# Shaping a nanobody against an AbiEi antitoxin domain protein

Our target is an AbiEi antitoxin C-terminal domain-containing protein from Cellulomonas, and the sequence shown may be just one domain of it. The site is a mostly helical surface that mixes nonpolar side chains with charged ones.

Target sequence: MSTRLDEFRAAAPPLPRTVTREDLGAAAWFGLLRDGVVRVVWGDVAVPADLSDTPEVRALALAPLVPARGVIGRGSAAWVHTGRYPPGRVEVLVRTGARRTDPHPARVAAEATLPHADVVRVGAHRATSVQRTGIDIARMLPAPQAVATLRALQDVGFEPGRALDRLAGFRGHRGVRQAYATLLDL

Starting nanobody, 119 residues: EVQLLESGGGLVQPGGSLRLSCAASGRISSFAVMAWFRQAPGKERELVSEIYGLGIIYYADSVKGRFTISRDNSKNTLYLQMNSLKPEDTAVYYCNAVRLLDLELLDYWGQGTLVTVSS

Computed backbone of the complex, before any changes:
């Protein structure tokens, strides 16, 4: 689809820049925070304070820990989409059989089957779609955390009914029975 | 507290039929999933069939076409009709039910009923 509005766009604005405590050192890091020049998005990652809190900015904050072929998934994708419940470590999915990701203390990598429709772009990065994220949350988190996260995902378009229909294709996989029970009660 | 009680097991010859019943002490319409599992001696417990609250039904490949799961909400009973039984169907069969209540996942199991298929 083309639009004549493309003719009005100036040069693309600069991509949001992240800064890290590691790169700046403690004095500069705390100084910039104290002076309100930057704000923390996740962990020791900050962005200019005037940057809106969007899925793209949240994905950008996780990007240093996301390998080139990695997909932000599970609780990390839920936080990217919703802005709620930030992860303690970045959860990255790679396709089954893909080269393993090097270990990192702030990253959890897992293999997954990822049909094309389950992966979306969020800025320059990739994450599981809202629908796939909800299915993964329902299968993998204990019910209290799962329900809270699923309700947050509903605010950004997660449809429990579509997830229930799709769980039929996951029969026999870990967590499907739990996911069905949780989704049915939303 | 919900209790599940299986019945209908027994000794049967190959090619025969049995119908298992699982009576629940509470309303089965409140369960998200009800299922039959089985465990043969020396083997891990395996899913045989399950029925979801919205009516979706699944069968393990080894029983598909031979077994039929159903439930009767008015009698609070889950059934497993087993036809064309084979010696490899010999196992203890367990009724299982799952629901979410007050953010707690509740998982109920029966005590099991023995099915023996031998000539």
């Amino acid at each position: 689809m083309s639009t004549r509005l493309d003719e009005f766009r100036a040069a693309a604005p600069p991509l949001p820049r992240t800064v890290t405590r590691e790169d700046l050192g403690a004095a500069a890091w705390f100084g910039l925070l104290r002076d309100g020049v930057v704000r923390v998005v996740w962990g020791d990652v900050a962005v200019p304070a005037d940057l809106s809190d969007t899925p793209e900015v949240r994905a950008l904050a996780l990007a240093p820990l996301v390998p080139a072929r990695g997909v932000i998934g599970r609780g990390s994708a839920a936080w990217v989409h919703t802005g709620r419940y930030p992860p303690g470590r970045v959860e990255v999915l790679v396709r089954t059989g893909a080269r393993r990701t090097d270990p990192h203390p702030a990253r959890v990598a897992a293999e997954a089957t990822l049909p094309h429709a389950d992966v979306v772009r969020v800025g320059a990065h990739r994450a599981t779609s809202v629908q796939r994220t909800g299915i993964d949350i329902a299968r993998m988190l204990p019910a209290p955390q799962a329900v809270a996260t699923l309700r947050a995902l509903q605010d950004v378009g997660f449809e429990p009914g579509r997830a229930l229909d799709r769980l039929a294709g996951f029969r026999g996989h870990r967590g499907v029975r739990q996911a069905y029970a949780t989704l049915l009660d939303l | 507290e919900v209790q599940l009680l299986e019945s209908g097991g027994g000794l049967v010859q190959p090619g025969g039929s049995l119908r298992l019943s699982c009576a629940a002490s509470g309303r089965i319409s409140s369960f998200a999933v009800m299922a039959w599992f089985r465990q043969a001696p020396g083997k891990e417990r395996e899913l045989v069939s399950e029925i979801y609250g919205l009516g979706i039904i699944y069968y393990a490949d080894s029983v598909k076409g031979r077994f039929t799961i159903s439930r009767d909400n008015s009698k609070n009973t889950l059934y497993l009709q087993m036809n064309s039984l084979k010696p490899e169907d010999t196992a203890v069969y367990y009724c299982n039910a799952v629901r979410l209540l007050d953010l707690e996942l509740l998982d109920y199991w029966g005590q099991g009923t023995l099915v023996t298929v031998s000539s």

All structures and binding outcomes here are computed, and none has been tested by experiment.

At the start, the binder's Glu50 forms a salt bridge with target Arg177, and its Asn96 hydrogen bonds to the same arginine. The binder's Val33, Tyr52 and Leu54 gather around target Tyr180. In the third binding loop, CDR3, Leu100 rests on the target's Ala181 and Asp185, Leu103 on its Val147, and Leu105 on its Gln178. This is our first working design, meaning the best so far, on which each candidate is built.

## 1. Y58R/N96F

How does the Y58R/N96F candidate fare against the target, compared with the working design? It is predicted to fare far worse.

Originally, binder Tyr58 lies against target Arg171, and binder Asn96 hydrogen bonds to target Arg177. The candidate cannot be placed reliably on the target. One replacement brings positive charge toward an arginine and the other removes a hydrogen-bonding group, so either could be responsible. Neither is kept.

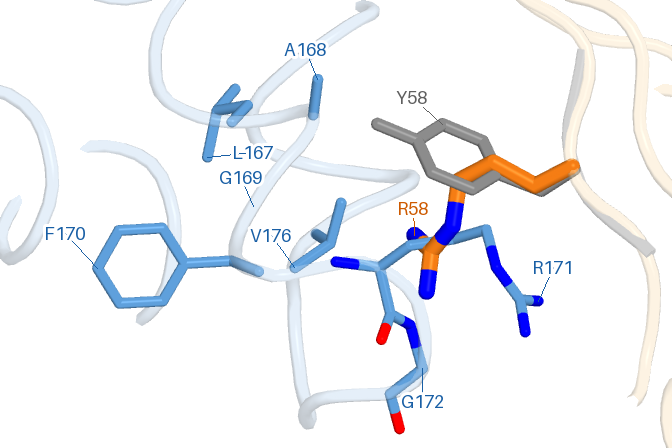
Y58R overlaid on the earlier pose near target Phe170, Arg171 and Gly172, with the old side chain gray, the new one orange and target residues blue. Here and below, any dashes link polar atoms that lie close in one sampled model; the text follows the consensus of the predictions, so the two can differ.

## 2. L105F

Does L105F give the target a stronger partner than the working design? No, a far weaker one is predicted.

The binder's Leu105 leans on target Gln178, and with phenylalanine there, no convincing binding arrangement emerges. Both side chains are hydrophobic, so the rigid ring may be hard to accommodate in the loop as it stands. We continue with leucine.

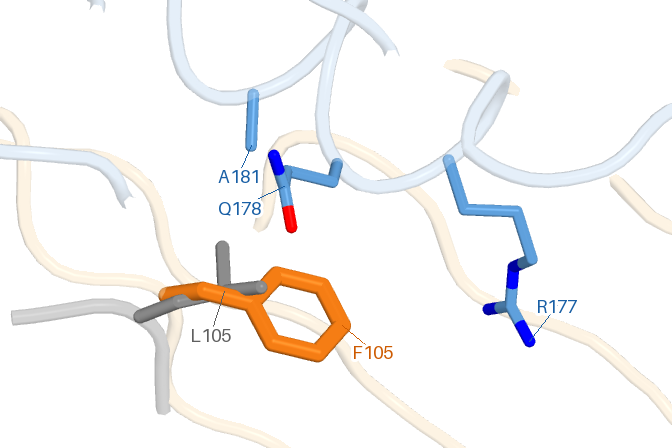
L105F laid onto the earlier pose, beside target Arg177, Gln178 and Ala181.

## 3. Y52R

Does the Y52R candidate bind more tightly or more loosely than the working design? Far more loosely, according to the prediction.

Tyr52, in the binder's CDR2, sits against target Tyr180, whereas the arginine version has no dependable placement. Giving up an aromatic contact while adding positive charge near target Arg177 is a plausible cause. Tyr52 stays.

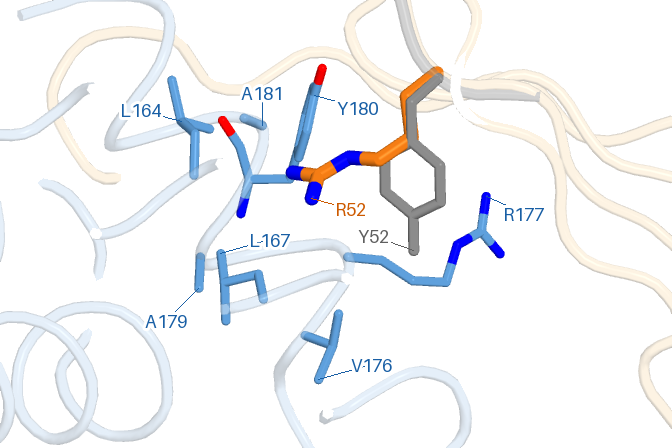
Y52R overlaid on the earlier pose, near target Val176, Arg177 and Tyr180.

## 4. V33E

How does V33E fare beside the working design? Its predicted binding is far worse.

Val33, in the binder's CDR1, touches target Tyr180. You might expect glutamate to pair with the target's nearby Arg177, but no trustworthy complex results. Burying a carboxylate costs it its surrounding water, and the binder's Glu50 already pairs with that arginine, which may leave little to gain. The replacement is dropped.

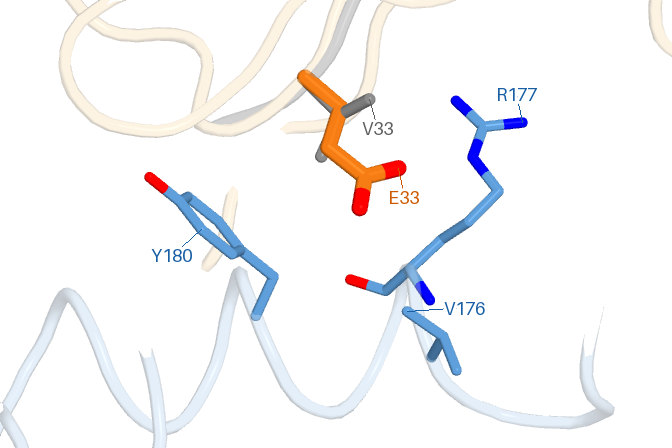
V33E placed on the earlier pose, with target Val176, Arg177 and Tyr180.

## 5. Y59F/L100W

Would Y59F/L100W make a stronger partner for the target? No, it is expected to be far weaker than the working design.

Binder Tyr59 has no consistent contact with the target, while binder Leu100 lies on target Ala181 and Asp185. With both replaced, the nanobody's position becomes uncertain. Tryptophan may be too bulky against the helix, though we cannot separate its effect from the loss of the tyrosine hydroxyl. The starting sequence remains our working design.

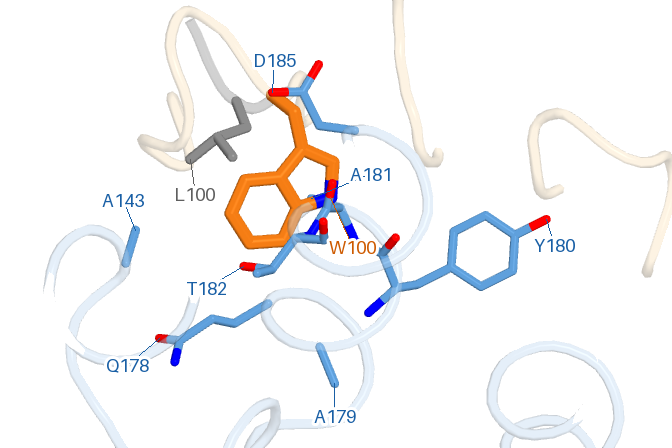
L100W overlaid on the earlier pose, facing target Ala181, Thr182 and Asp185.

## 6. V98F

Will V98F hold the target more tightly or more loosely than the working design does? More tightly, the prediction says.

Val98, in the binder's CDR3, only grazes target Arg177 and Ala181. Phenylalanine settles against both and reaches target Gln178 too. Arginine and glutamine have hydrocarbon stems beneath their polar tips, and the ring probably fills space beside them that valine leaves open. V98F joins the working design.

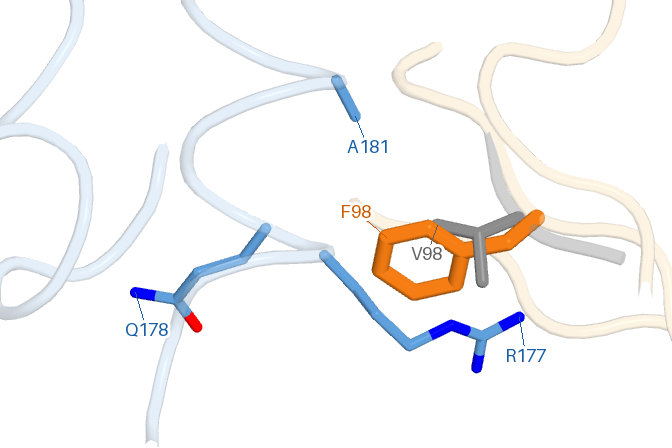
V98F beside target Arg177, Gln178 and Ala181.

## 7. R99W/L103H

How does R99W/L103H compare with this new working design? It is computed to fare worse.

Binder position 99 just brushes target Ala181 as either arginine or tryptophan. His103 keeps leucine's contact with target Val147 and adds target Pro144. Elsewhere, the binder's Phe31 gains target Leu184, and its Val33 and Gly53 engage target Tyr180. However, its Ala32 and Phe98 lose their packing against target Ala181, and its Ile56 leaves target Ala168. Those losses may outweigh the gains, but neither replacement can be blamed alone. Both are discarded.

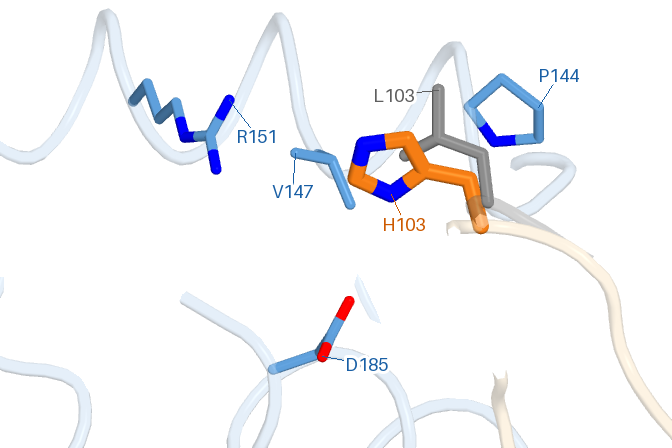
L103H with target Pro144, Val147, Arg151 and Asp185.

## 8. L100V

Does L100V offer the target a stronger partner than the working design? No, the modelled partner is far weaker.

Binder Leu100 spans target Ala181 and Asp185, and the valine candidate finds no well-defined position. Valine is shorter and branches closer to the backbone, so this spot appears to depend on leucine's shape as well as its hydrophobicity. We keep Leu100.

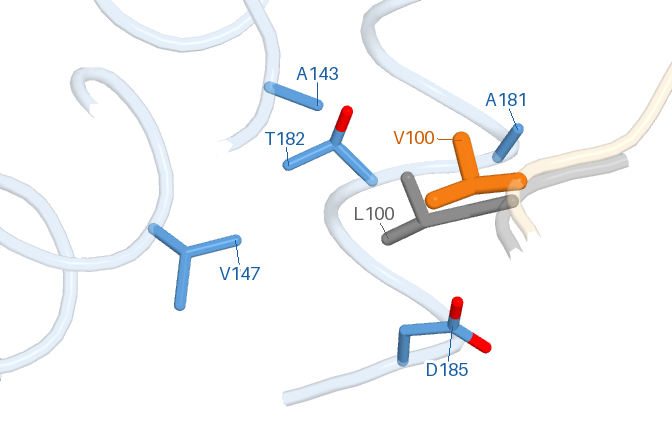
L100V laid onto the earlier pose, near target Ala181, Thr182 and Asp185.

## 9. G53A

Is binding tighter or looser with G53A? It is predicted to be tighter than in the working design.

Gly53, in the binder's CDR2, makes only glancing contact with target Tyr180. Alanine skims both that residue and target Leu184. So small a difference hardly explains the gain, although alanine restricts the backbone more than glycine does and might steady the loop. G53A is carried forward alongside V98F.

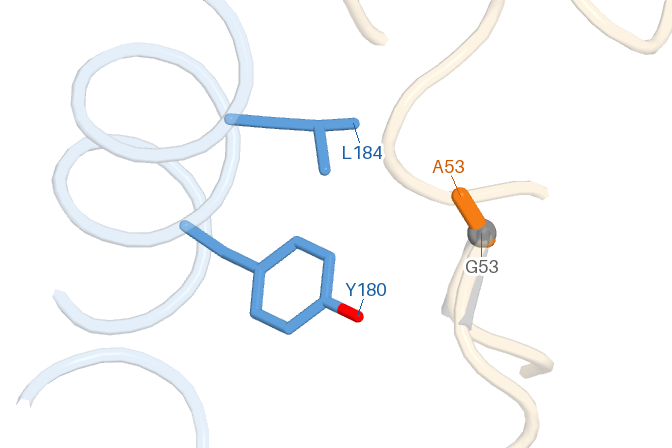
G53A next to target Tyr180 and Leu184.

## 10. L105F

How does L105F fare when the working design carries V98F and G53A? This time it is predicted to fare better.

Binder Leu105 now touches target Ala143 and Gln178. Phenylalanine retains both contacts and extends to target Ala181. The same replacement is strongly disfavored in candidate 2, so its effect depends on the rest of the binder. Perhaps Phe98, which meets the same stretch of helix, helps seat the ring, but Ala53 could also contribute. L105F is adopted.

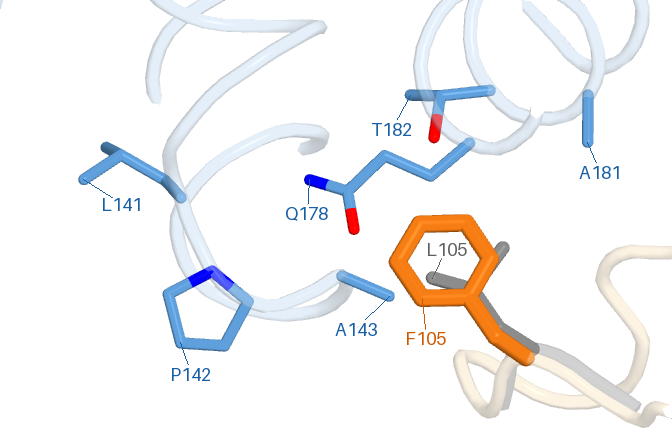
L105F among target Ala143, Gln178, Ala181 and Thr182.

## 11. V33I/L100Y

Is V33I/L100Y a stronger partner than the working design? No, it is computed to be far weaker.

Binder Val33 at this stage touches target Arg177, and isoleucine adds target Tyr180, which binder Ala32 also gains. Tyr100 keeps leucine's contacts with target Ala181 and Asp185 but trades the target's Thr182 for its Ala143. Meanwhile, binder Leu103 loses target Val147. The larger tyrosine may displace its loop neighbor, though a paired change cannot prove it. We set this candidate aside.

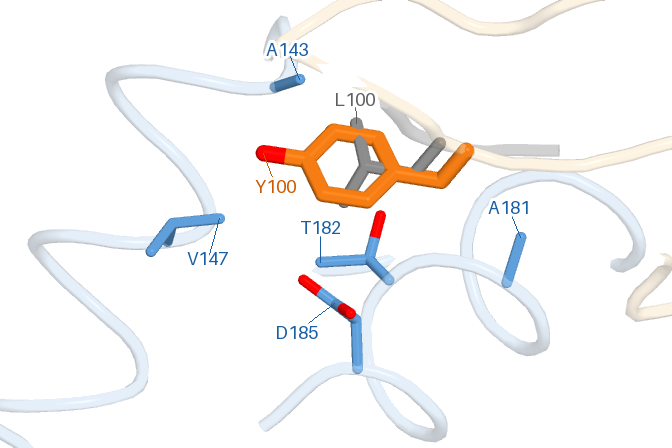
L100Y with target Ala143, Val147, Ala181, Thr182 and Asp185.

## 12. F98Y

Does F98Y bind more tightly or more loosely than the working design? Far more loosely, by prediction.

Binder Phe98 nestles against target Arg177, Gln178 and Ala181, and adding a single hydroxyl leaves no credible bound arrangement. The space that accepts phenylalanine may lack the room, or a hydrogen-bond partner, for that polar tip. Phe98 is retained.

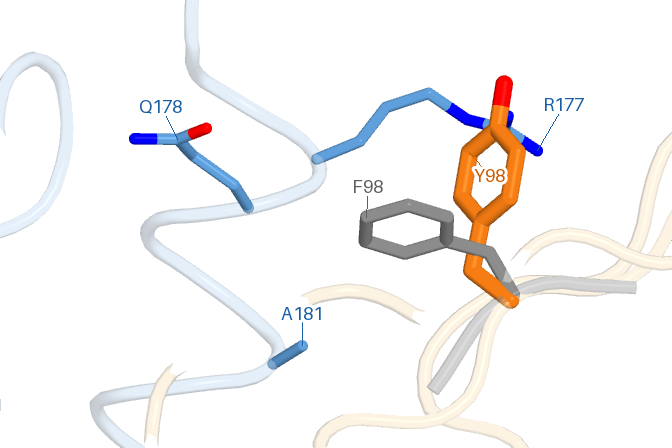
F98Y overlaid on the earlier pose, against target Arg177, Gln178 and Ala181.

## 13. V33I/L101K

How does V33I/L101K fare relative to the working design? Its computed binding is better.

Once again, binder Ile33 reaches target Tyr180 while keeping valine's contact with target Arg177, and binder Ala32 gains Tyr180 too. Binder position 101 has no lasting target contact as leucine or lysine. The added packing is a plausible explanation, but lysine could help indirectly, so the credit belongs to the pair. This also strengthens our suspicion of L100Y in candidate 11. Both V33I and L101K enter the working design.

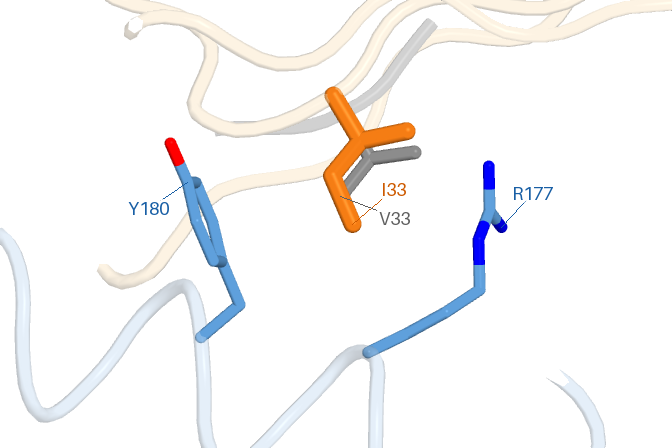
V33I beside target Arg177 and Tyr180.

## 14. I56E

Does the target get a stronger partner from I56E? No, the prediction is for one far weaker than the working design.

Binder Ile56 touches target Ala168 in the starting design but by now has no persistent contact. Even so, the glutamate candidate cannot be positioned with any certainty. The contacts do not explain this, though repulsion from target Asp165 or a disturbed CDR2 is conceivable. Ile56 stays.

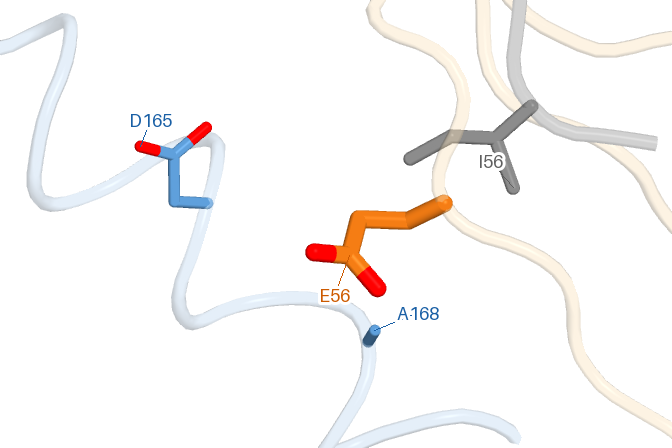
I56E near target Asp165 and Ala168.

## 15. L54Y

Does L54Y tighten or loosen the working design's hold? It is expected to loosen it.

Binder Leu54 rests on target Leu184 and makes a backbone hydrogen bond to target Tyr180. Tyrosine preserves both and adds target Leu164, so the contacts alone do not account for the decline. The larger, more polar side chain may carry a cost in fit or in shedding water. We keep Leu54.

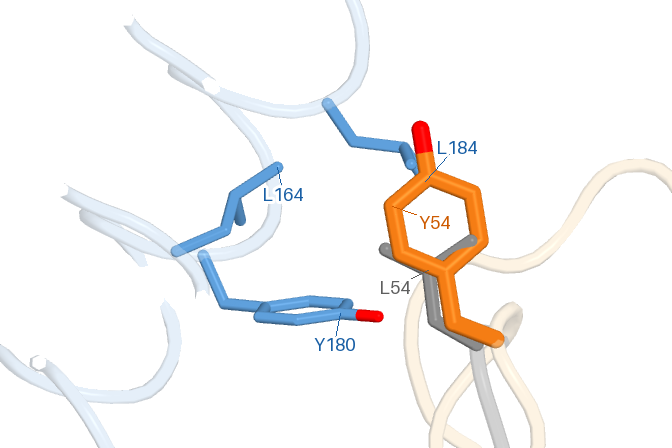
L54Y among target Leu164, Tyr180 and Leu184.

## 16. L103I

How does L103I fare against the target, compared with the working design? It is predicted to fare worse.

Binder Leu103 covers target Pro144 and Val147, while isoleucine reaches only Pro144. The two side chains contain the same atoms, so moving the branch toward the backbone probably costs the contact with Val147. Leu103 remains.

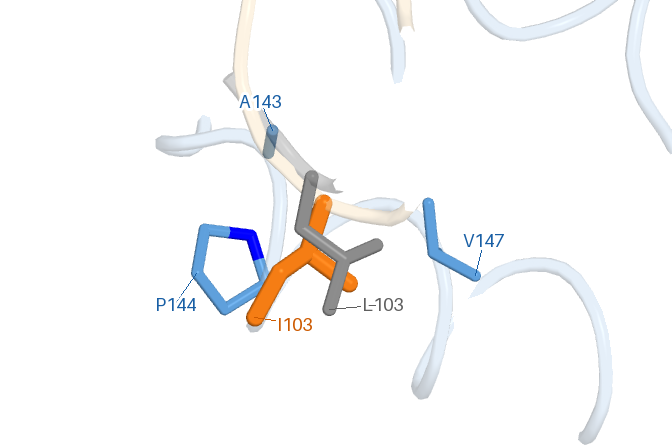
L103I beside target Ala143, Pro144 and Val147.

## The resulting design and what the target wants

The best design overall is candidate 13, which carries V33I/G53A/V98F/L101K/L105F. It is predicted to bind far better than the starting nanobody, and its interface is modelled with confidence.

Final sequence: EVQLLESGGGLVQPGGSLRLSCAASGRISSFAIMAWFRQAPGKERELVSEIYALGIIYYADSVKGRFTISRDNSKNTLYLQMNSLKPEDTAVYYCNAFRLKDLEFLDYWGQGTLVTVSS

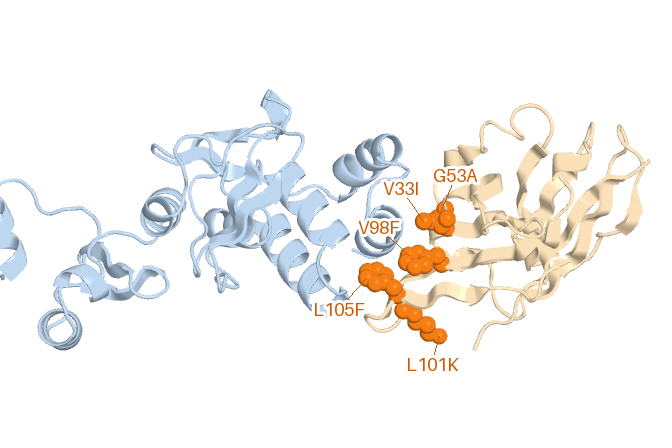
The whole final complex, with the target pale blue, the binder pale orange and side chains that differ from the start as orange spheres.

So what does this target want? The predictions favor close nonpolar packing along its helix from Arg177 to Asp185, with the binder's Glu50 and Asn96 retained as polar partners for Arg177. Around target Tyr180, the favored binder presents small alanines at 32 and 53, aliphatic Ile33 and Leu54, and aromatic Tyr52, while its Tyr58 meets target Arg171. The support for Ile33 comes jointly with Lys101.

In the binder's CDR3, the predictions favor phenylalanine at 98, and at 105 once Phe98 and Ala53 are present, with both rings against target Gln178 and Ala181. They favor leucine at 100, facing target Ala181, Thr182 and Asp185, and at 103, facing target Pro144 and Val147.

They argue against glutamate at binder positions 33 and 56, arginine at 52, tyrosine at 54 and 98, and reshaping the leucines at 100 and 103. On this surface, even a conservative replacement can weaken predicted binding, and an extra contact does not guarantee a gain.